Side-chain choices for a minibinder against METTL5

How can a small helical protein cover a surface where nonpolar side chains, exposed backbone and charges of both signs lie side by side? Each polar group it buries gives up water, and each nonpolar patch has a shape to be matched. That is the problem at this site on human METTL5, an rRNA N(6)-adenosine-methyltransferase. All structures and binding effects described here are computed, and none is measured.

Target sequence: MKKVRLKELESRLQQVDGFEKPKLLLEQYPTRPHIAACMLYTIHNTYDDIENKVVADLGCGCGVLSIGTAMLGAGLCVGFDIDEDALEIFNRNAEEFELTNIDMVQCDVCLLSNRMSKSFDTVIMNPPFGTKNNKGTDMAFLKTALEMARTAVYSLHKSSTREHVQKKAAEWKIKIDIIAELRYDLPASYKFHKKKSVDIEVDLIRFSF

Starting binder: GKIENVRFLFRLFKKDVKYKQRQEGPMTFEQIFRKFAKIALAVFARAGVTEEDVREVVEDELN

Predicted starting complex, target first:
């Protein structure tokens, strides 16, 4: 695989279509192309956890992370999401990018349990942040991801929850490394937000064994 | 065991098959099998799942 420049990856990911009717109860915020590119670039270039690997994307939505993973030369990337409307867009995006090392499965991620234990080299995710209607979903996704991954899990979490995430990792005896701090711009289309957009700070975290 | 895990994954995959059939029309057994086998063989490689194991699961689940 030839080296990928961050700005080239970002430019390609800007072509990924997002949610047409975002579902607030599912916290459907598209991963911004810049954030996705930074995340995947780091995973690929610093940790070599993508190329020729079997990768899962938990809560894949419309597929921006999965598509980037496949573009970086994953052996196979499998996206998992509960929302069939989002997965329809996922499939259109994958087809538009002419990718063949990518696929998706509709499911409730929390029901995967130990059924695919250690079946993926790498698991990536940008889970719901666990606000009002999704309390605890981020940690449930993380627990499932840790069962599925052989090498590492990469996840985005609100920086405000850093201490809680670190405490859970210690409790689970999992290595944790905050590999980047990013600014995440949420669209103001949800009625909770009074501004045009809402900025939050997120940690990109690598979990390993 | 490993066969039950393949079966679990296929049952999830069948939801996707039903969706695609509503959008694109009927799929043949071989189309379903090949699409699913790509995923299952990669995901369960370390568990020793073979193409024949996958085929038997798909046959059982589609009959």
């Amino acid at each position: 695989m030839k080296k990928v420049r961050l700005k080239e990856l970002e430019s390609r990911l800007q072509q990924v279509d997002g949610f047409e009717k975002p579902k607030l109860l599912l916290e459907q915020y598209p991963t911004r192309p810049h954030i996705a590119a930074c995340m995947l670039y780091t995973i690929h270039n610093t940790y070599d956890d993508i190329e020729n690997k079997v990768v899962a994307d938990l809560g894949c939505g419309c597929g921006v992370l999965s598509i980037g993973t496949a573009m970086l030369g994953a052996g196979l990337c499998v996206g998992f999401d509960i929302d069939e409307d989002a997965l329809e867009i996922f499939n259109r995006n994958a087809e538009e990018f002419e990718l063949t090392n990518i696929d998706m499965v509709q499911c409730d991620v929390c029901l995967l349990s130990n059924r695919m234990s250690k079946s993926f080299d790498t698991v990536i995710m940008n889970p719901p942040f666990g606000t009002k209607n999704n309390k605890g979903t981020d940690m449930a996704f993380l627990k499932t991801a840790l069962e599925m991954a052989r090498t590492a899990v990469y996840s985005l979490h609100k920086s405000s929850t850093r201490e809680h995430v670190q405490k859970k990792a210690a409790e689970w005896k999992i290595k944790i490394d905050i590999i980047a701090e990013l600014r995440y711009d949420l669209p103001a289309s949800y009625k909770f937000h009074k501004k045009k957009s809402v900025d939050i700070e997120v940690d990109l975290i690598r979990f390993s064994f | 065991g490993k066969i039950e895990n393949v079966r679990f994954l296929f049952r999830l995959f069948k939801k996707d098959v039903k969706y695609k059939q509503r959008q694109e029309g009927p799929m043949t057994f071989e189309q379903i099998f090949r699409k699913f086998a790509k995923i299952a063989l990669a995901v369960f490689a370390r568990a020793g799942v073979t193409e024949e194991d996958v085929r038997e699961v798909v046959e059982d689940e589609l009959n």

The binder has 63 residues and meets the target with two helices. Each design makes substitutions in the reference, the best binder so far, and is compared with it. The starting binder is the first reference.

1. What happens if two lysines in binder helix 2 become arginines, Lys35Arg and Lys38Arg? The pair is computed to be about neutral, and the reference stands. Both lysines already form salt bridges with target Asp103, and both arginines do likewise. Arg38 also keeps a hydrogen bond to the backbone of target Thr100 and adds contact with target Leu76. With charge conserved, the arginines seem largely to repeat the lysines' work.

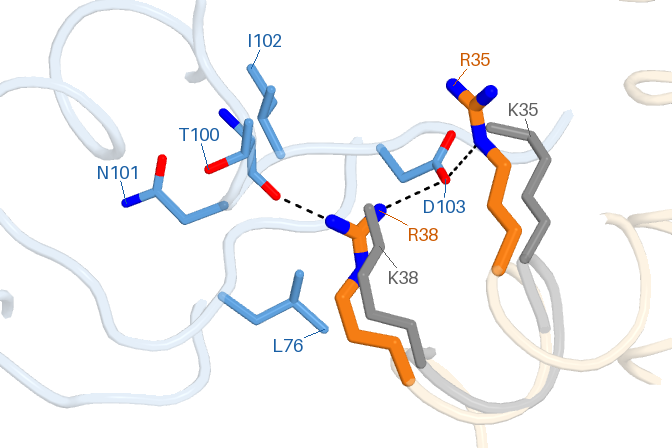
Lys35Arg and Lys38Arg near target Leu76, Thr100 and Asp103, with old side chains gray, new ones orange and target residues blue. Throughout, dashed lines are the polar contacts of just the one model drawn; a bond that most other predictions lack is treated as absent in the text.

2. What about Asn5Asp with Gln23Asn, both in helix 1? By the model, binding is about as likely as before, and neither is kept. Asp5 forms a salt bridge with target Arg115 but gives up Asn5's hydrogen bond to that residue's backbone, plausibly an even trade. Binder position 23 has no lasting contact with the target in either form.

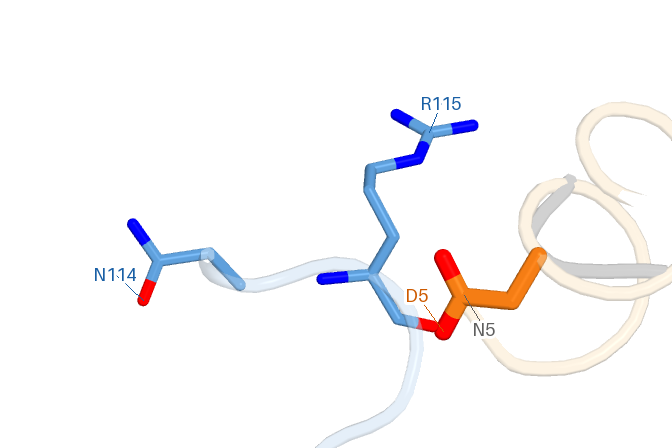
Asn5Asp beside target Asn114 and Arg115.

3. How does the binder respond to Asp16Leu in helix 1 and Ile39Ala in helix 2? It is far less likely to bind, by the model, and both are dropped. In the reference, Asp16 rests against target Met104 and Ile39 against target Asp103, neighbors on one strand. The new design cannot be placed reliably, so its contacts cannot be read. Disturbing both helices along that strand may be too much, but neither substitution can be blamed alone.

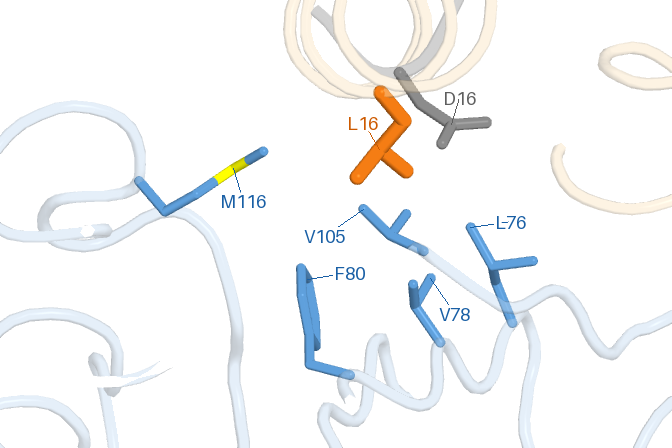
Asp16Leu, with the old binder laid onto the new pose, near target Val78, Phe80 and Val105.

4. Where do Leu9Val and Gln23Lys, in helix 1, leave the design? They are computed to be unfavorable and are set aside. Val9 still touches target Met116, as Leu9 does, and Lys23 gains a salt bridge with target Glu88, while binder Lys38 loses its bridge to target Asp103. The shorter, beta-branched valine may fill the space less well and suit a helix less, though the pair leaves the cause open.

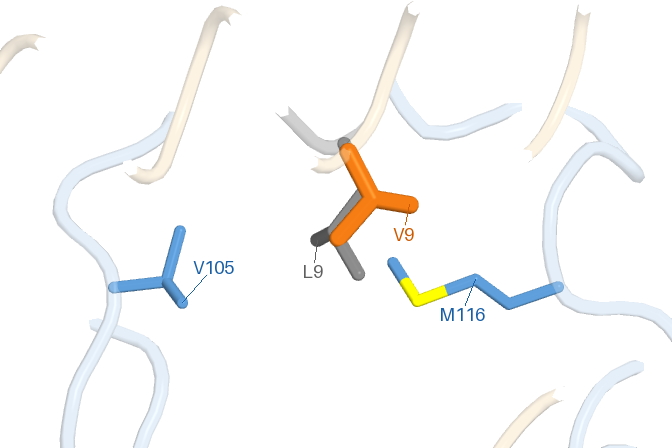
Leu9Val beside target Val105 and Met116.

5. What does Phe8Gln do on its own in helix 1? It is computed to be strongly unfavorable, so Phe8 stays. The ring lies against target Leu112 and Arg115, whereas glutamine reaches only Arg115. A turn along the helix, binder Leu12 leaves target Val105 and Cys107 for Leu112. A flexible amide probably cannot replace the broad nonpolar face that seats this end of the helix.

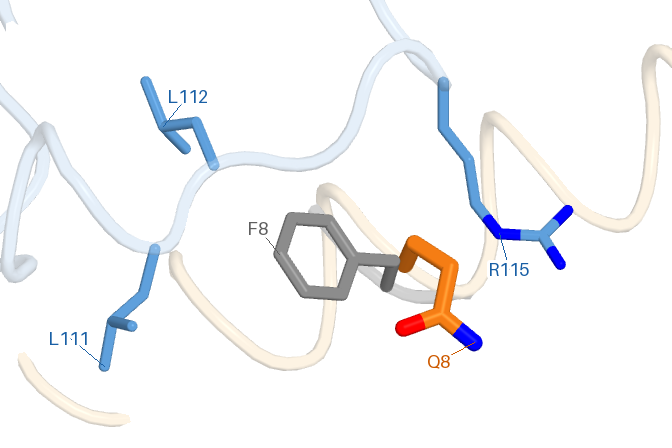
Phe8Gln beside target Leu111, Leu112 and Arg115.

6. And if Lys35Arg is made alone? The design is more likely to bind, by the model, and becomes the reference. Arg35 keeps the salt bridge with target Asp103 and now also lies closely against that residue, while binder Lys38 loses its own bridge there. The flat guanidinium group may fit this spot more snugly, although the contacts do not clearly explain why design 1 shows no such gain.

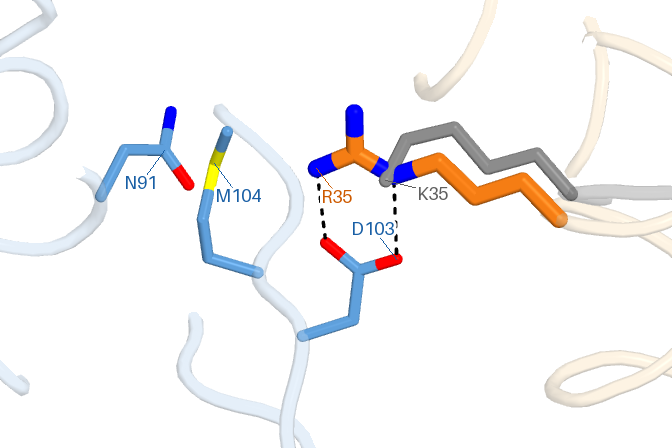
Lys35Arg near target Asn91, Asp103 and Met104.

7. What comes of enlarging a side chain on each helix, with Phe8Trp and Ala42Ile? The computed effect is strongly unfavorable, and the reference is unchanged. Phe8 here touches target Arg115 and Met116, and tryptophan adds Leu112. Ala42 touches target Val54, and isoleucine adds Leu76. Yet binder Phe44 loses target Met116, and binder Asp16 comes near the like charge of target Asp103. Extra bulk at either position may shift the helices, so added contact need not mean better fit.

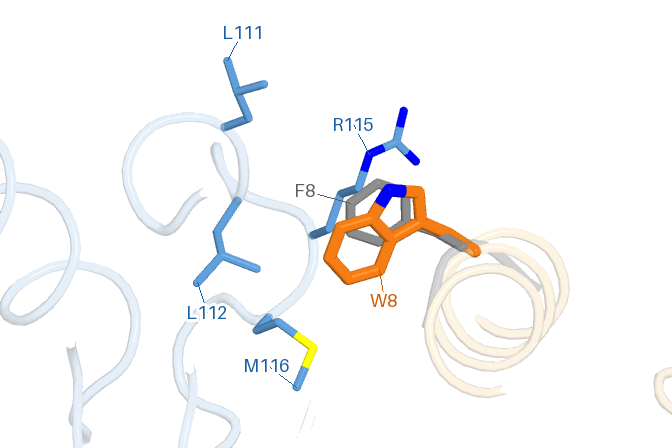
Phe8Trp among target Leu112, Arg115 and Met116.

8. How do Asp16Thr and Lys38Arg fare together? They are computed to be favorable, and both enter the reference. Thr16 preserves aspartate's contact with target Met104 and its hydrogen bond to the backbone of target Gln106. Arg38 retains lysine's contacts with target Leu76 and Thr100, adding a hydrogen bond to the Ile102 backbone and a salt bridge with Asp103. This binder differs from design 1 only by Asp16Thr, which points to a contribution from threonine, perhaps because a neutral hydroxyl is cheaper to bury than a carboxylate.

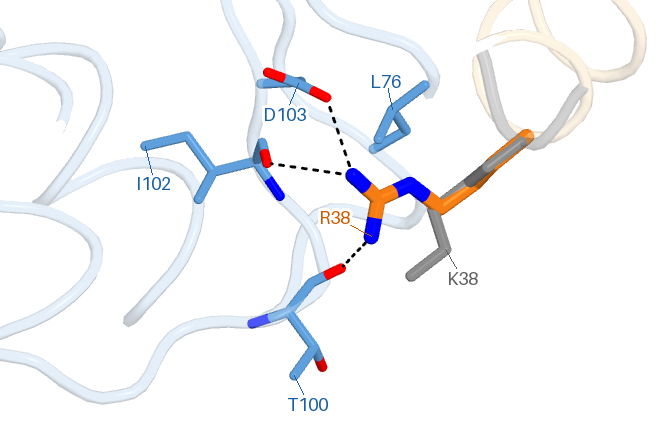
Lys38Arg with target Leu76, Thr100, Ile102 and Asp103.

9. Does Arg22Lys, in helix 1, change anything? The model finds little difference in the likelihood of binding, and Arg22 remains. Arginine forms a salt bridge with target Glu84, while lysine finds no regular partner. The bridge seems to be worth little, as is common when water competes for both charges.

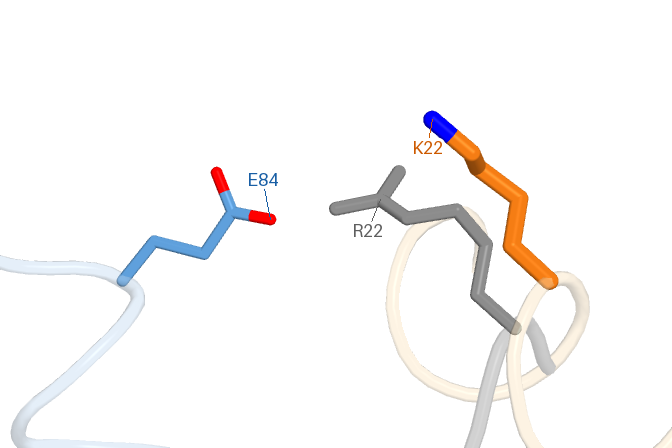
Arg22Lys near target Glu84.

10. What follows from trimming a side chain with Arg35Ala? The substitution is computed to be roughly neutral and is not adopted. Alanine loses both the salt bridge and the close contact with target Asp103. Elsewhere, binder Tyr19 gains contact with target Leu87, and binder Thr16 moves its hydrogen bond along the target backbone from Gln106 to Met104. With binder Arg38 now pairing with Asp103, Arg35 may matter less than in design 6.

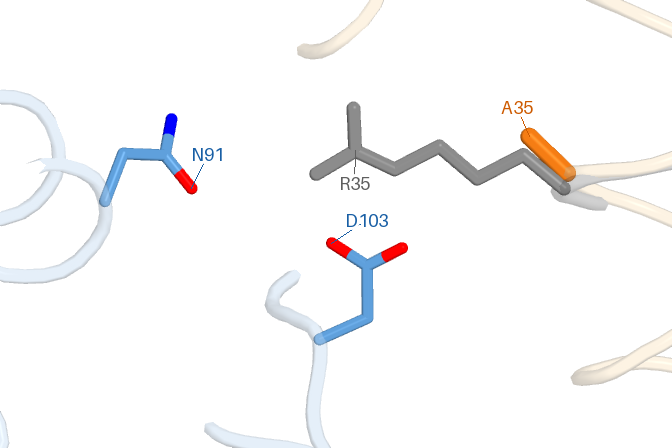
Arg35Ala near target Asn91 and Asp103.

11. What if Phe8Gln is paired with Glu24His, further along helix 1? Binding is less likely, by the model, and neither is retained. Gln8 stays against target Arg115 and adds a hydrogen bond to it. His24 gives up glutamate's hydrogen bond to target Asn91 but turns a like-charge encounter with target Glu95 into a hydrogen bond. Meanwhile binder Leu9 loses target Val105 and Met116. Given design 5, the likelier cause is removal of the ring, again accompanied by lost nonpolar contacts nearby.

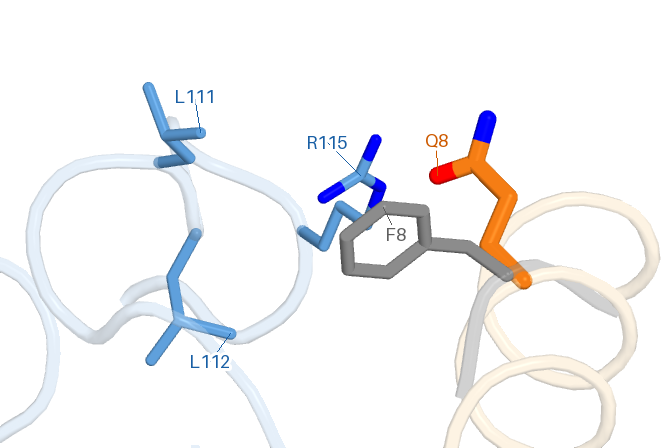
Phe8Gln with target Leu111, Leu112 and Arg115.

12. How does Leu12Phe in helix 1 combine with Arg35Asn? The computed result is about level with the reference, which stands. Phe12 covers target Val105 and Cys107 just as leucine does, suggesting that this patch accepts either hydrophobic shape. Asn35 only grazes target Asp103 and cannot form a salt bridge, in keeping with the tolerance seen in design 10.

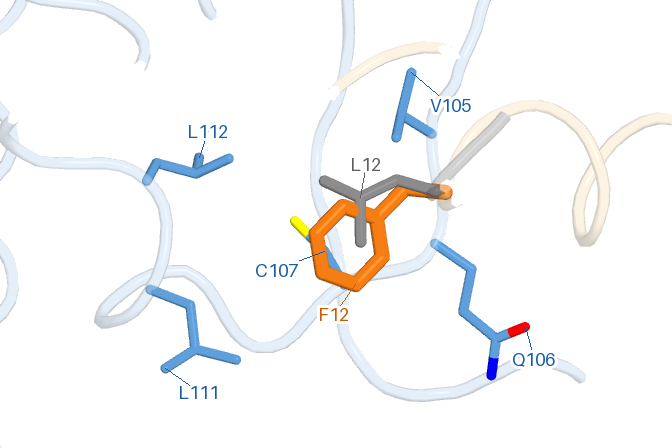
Leu12Phe near target Val105, Cys107 and Leu112.

13. What is the effect of a histidine on each helix, Tyr19His and Arg38His? This design is about as likely to bind, by the model, and is not carried forward. Tyr19 lies against target Glu84 and Glu88 and hydrogen-bonds to Glu88, whereas His19 bonds to target Glu84 and Gln106. His38 scarcely reaches the target, losing arginine's backbone bonds and salt bridge. Either the changes offset each other, or Arg38 matters less than its contacts suggest while Arg35 is present.

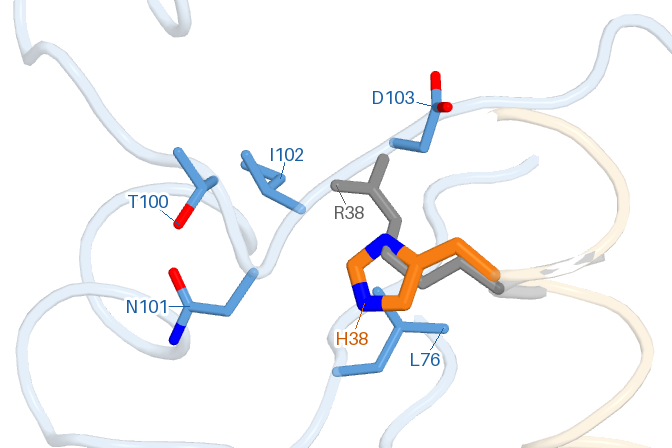
Arg38His near target Leu76, Thr100, Asn101 and Asp103.

14. What do Arg35Lys and Ile39His do, a turn apart in helix 2? They make binding far less likely, by the model, and are discarded. Lys35 keeps the salt bridge with target Asp103. His39 touches target Leu76 and Asp103, as isoleucine does, and also Val78, while binder Asn5 loses target Arg115 and binder Leu9 loses target Val105. Since position 35 tolerates even alanine in this reference, suspicion falls on His39, a polar ring set against nonpolar strand residues, though it is not tested alone.

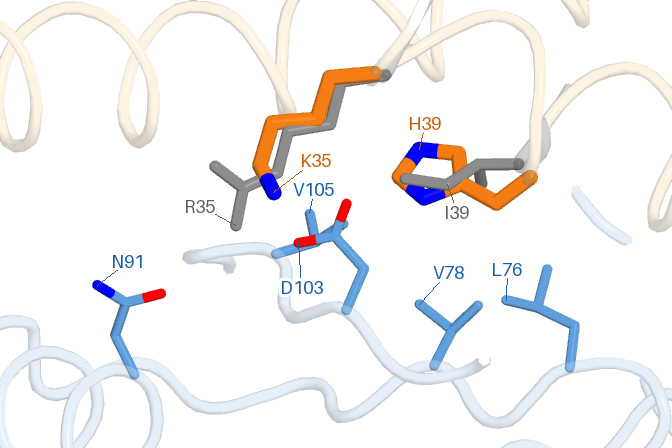
Ile39His and Arg35Lys with target Leu76, Val78, Asn91 and Asp103.

15. What about the helix 1 neighbors, Tyr19Met and Lys20Leu? The pair is computed to be favorable and gives the new reference. Met19 gives up tyrosine's contact with target Glu84 and hydrogen bond to Glu88, settling among target Leu87, Glu88 and Met104. Leu20 leans on target Asn91, where lysine makes a hydrogen bond. Binder Arg22 also gains a salt bridge with target Glu88. Nonpolar contact between the target's helix and strand may be worth more than the lost hydrogen bonds, but the credit belongs to the pair.

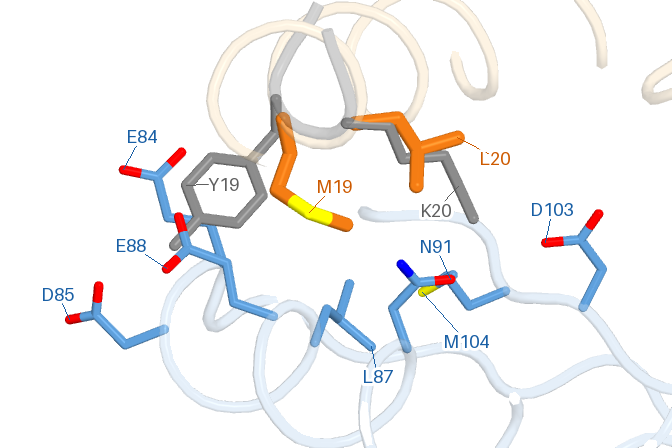
Tyr19Met and Lys20Leu near target Leu87, Glu88, Asn91 and Met104.

16. How does Phe8Trp behave by itself? It is computed to be about neutral, and Phe8 is retained. Tryptophan keeps target Leu112 and Arg115 and extends to Ser113 and Met116, but binder Leu9 loses target Val105 and Met116. The larger ring seems to gain at its neighbor's expense. Its tolerance here suggests that Ala42Ile is the greater burden in design 7, although the references differ.

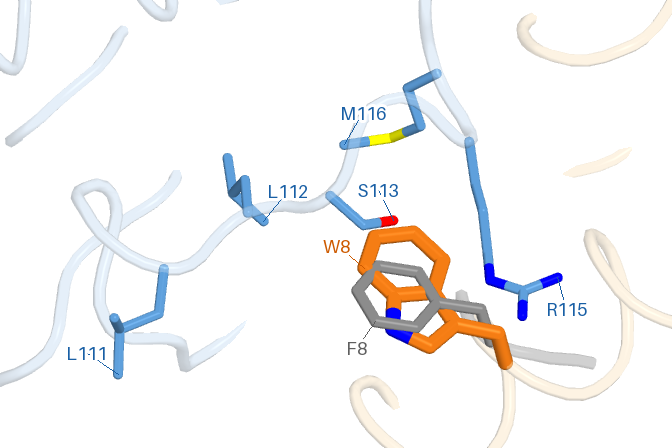
Phe8Trp among target Leu112, Ser113, Arg115 and Met116.

The best binder overall is design 15, carrying Asp16Thr, Tyr19Met, Lys20Leu, Lys35Arg and Lys38Arg. By the model, it is far more likely to bind than the starting binder, and its interface is predicted with confidence.

Final binder: GKIENVRFLFRLFKKTVKMLQRQEGPMTFEQIFRRFARIALAVFARAGVTEEDVREVVEDELN

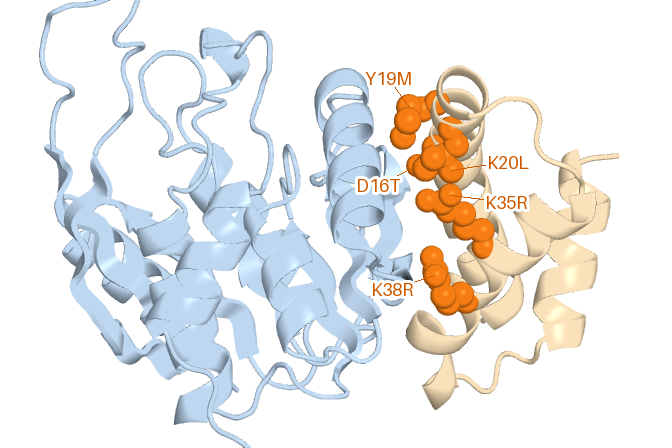
The final complex, with the target pale blue, the binder pale orange and side chains that differ from the start as orange spheres.

What, then, does this target want from a binder? Along helix 1, the predictions favor an aromatic ring at position 8 against target Leu112 and Arg115, followed by sizable hydrophobic residues at 9 and 12 over target Val105, Cys107 and Met116. They prefer neutral threonine to aspartate at 16, where it bonds to the target backbone, and methionine with leucine at 19 and 20, facing target Leu87, Met104 and Asn91.

Along helix 2, they favor isoleucine at 39 and, tentatively, a small residue at 42 opposite target Val54. Binder Val43 and Phe44 meet target Phe120 and Met116, but are never varied. Arginines at 35 and 38 suit target Asp103 and the nearby backbone, though designs retaining just one of them hold level.

The predictions argue most directly against glutamine in place of the ring at 8. On the weaker evidence of paired substitutions, they also caution against alanine or histidine at 39, leucine at 16, isoleucine at 42 and valine at 9. Across these designs, they favor preserving the nonpolar fit over adding a salt bridge or hydrogen bond at its expense.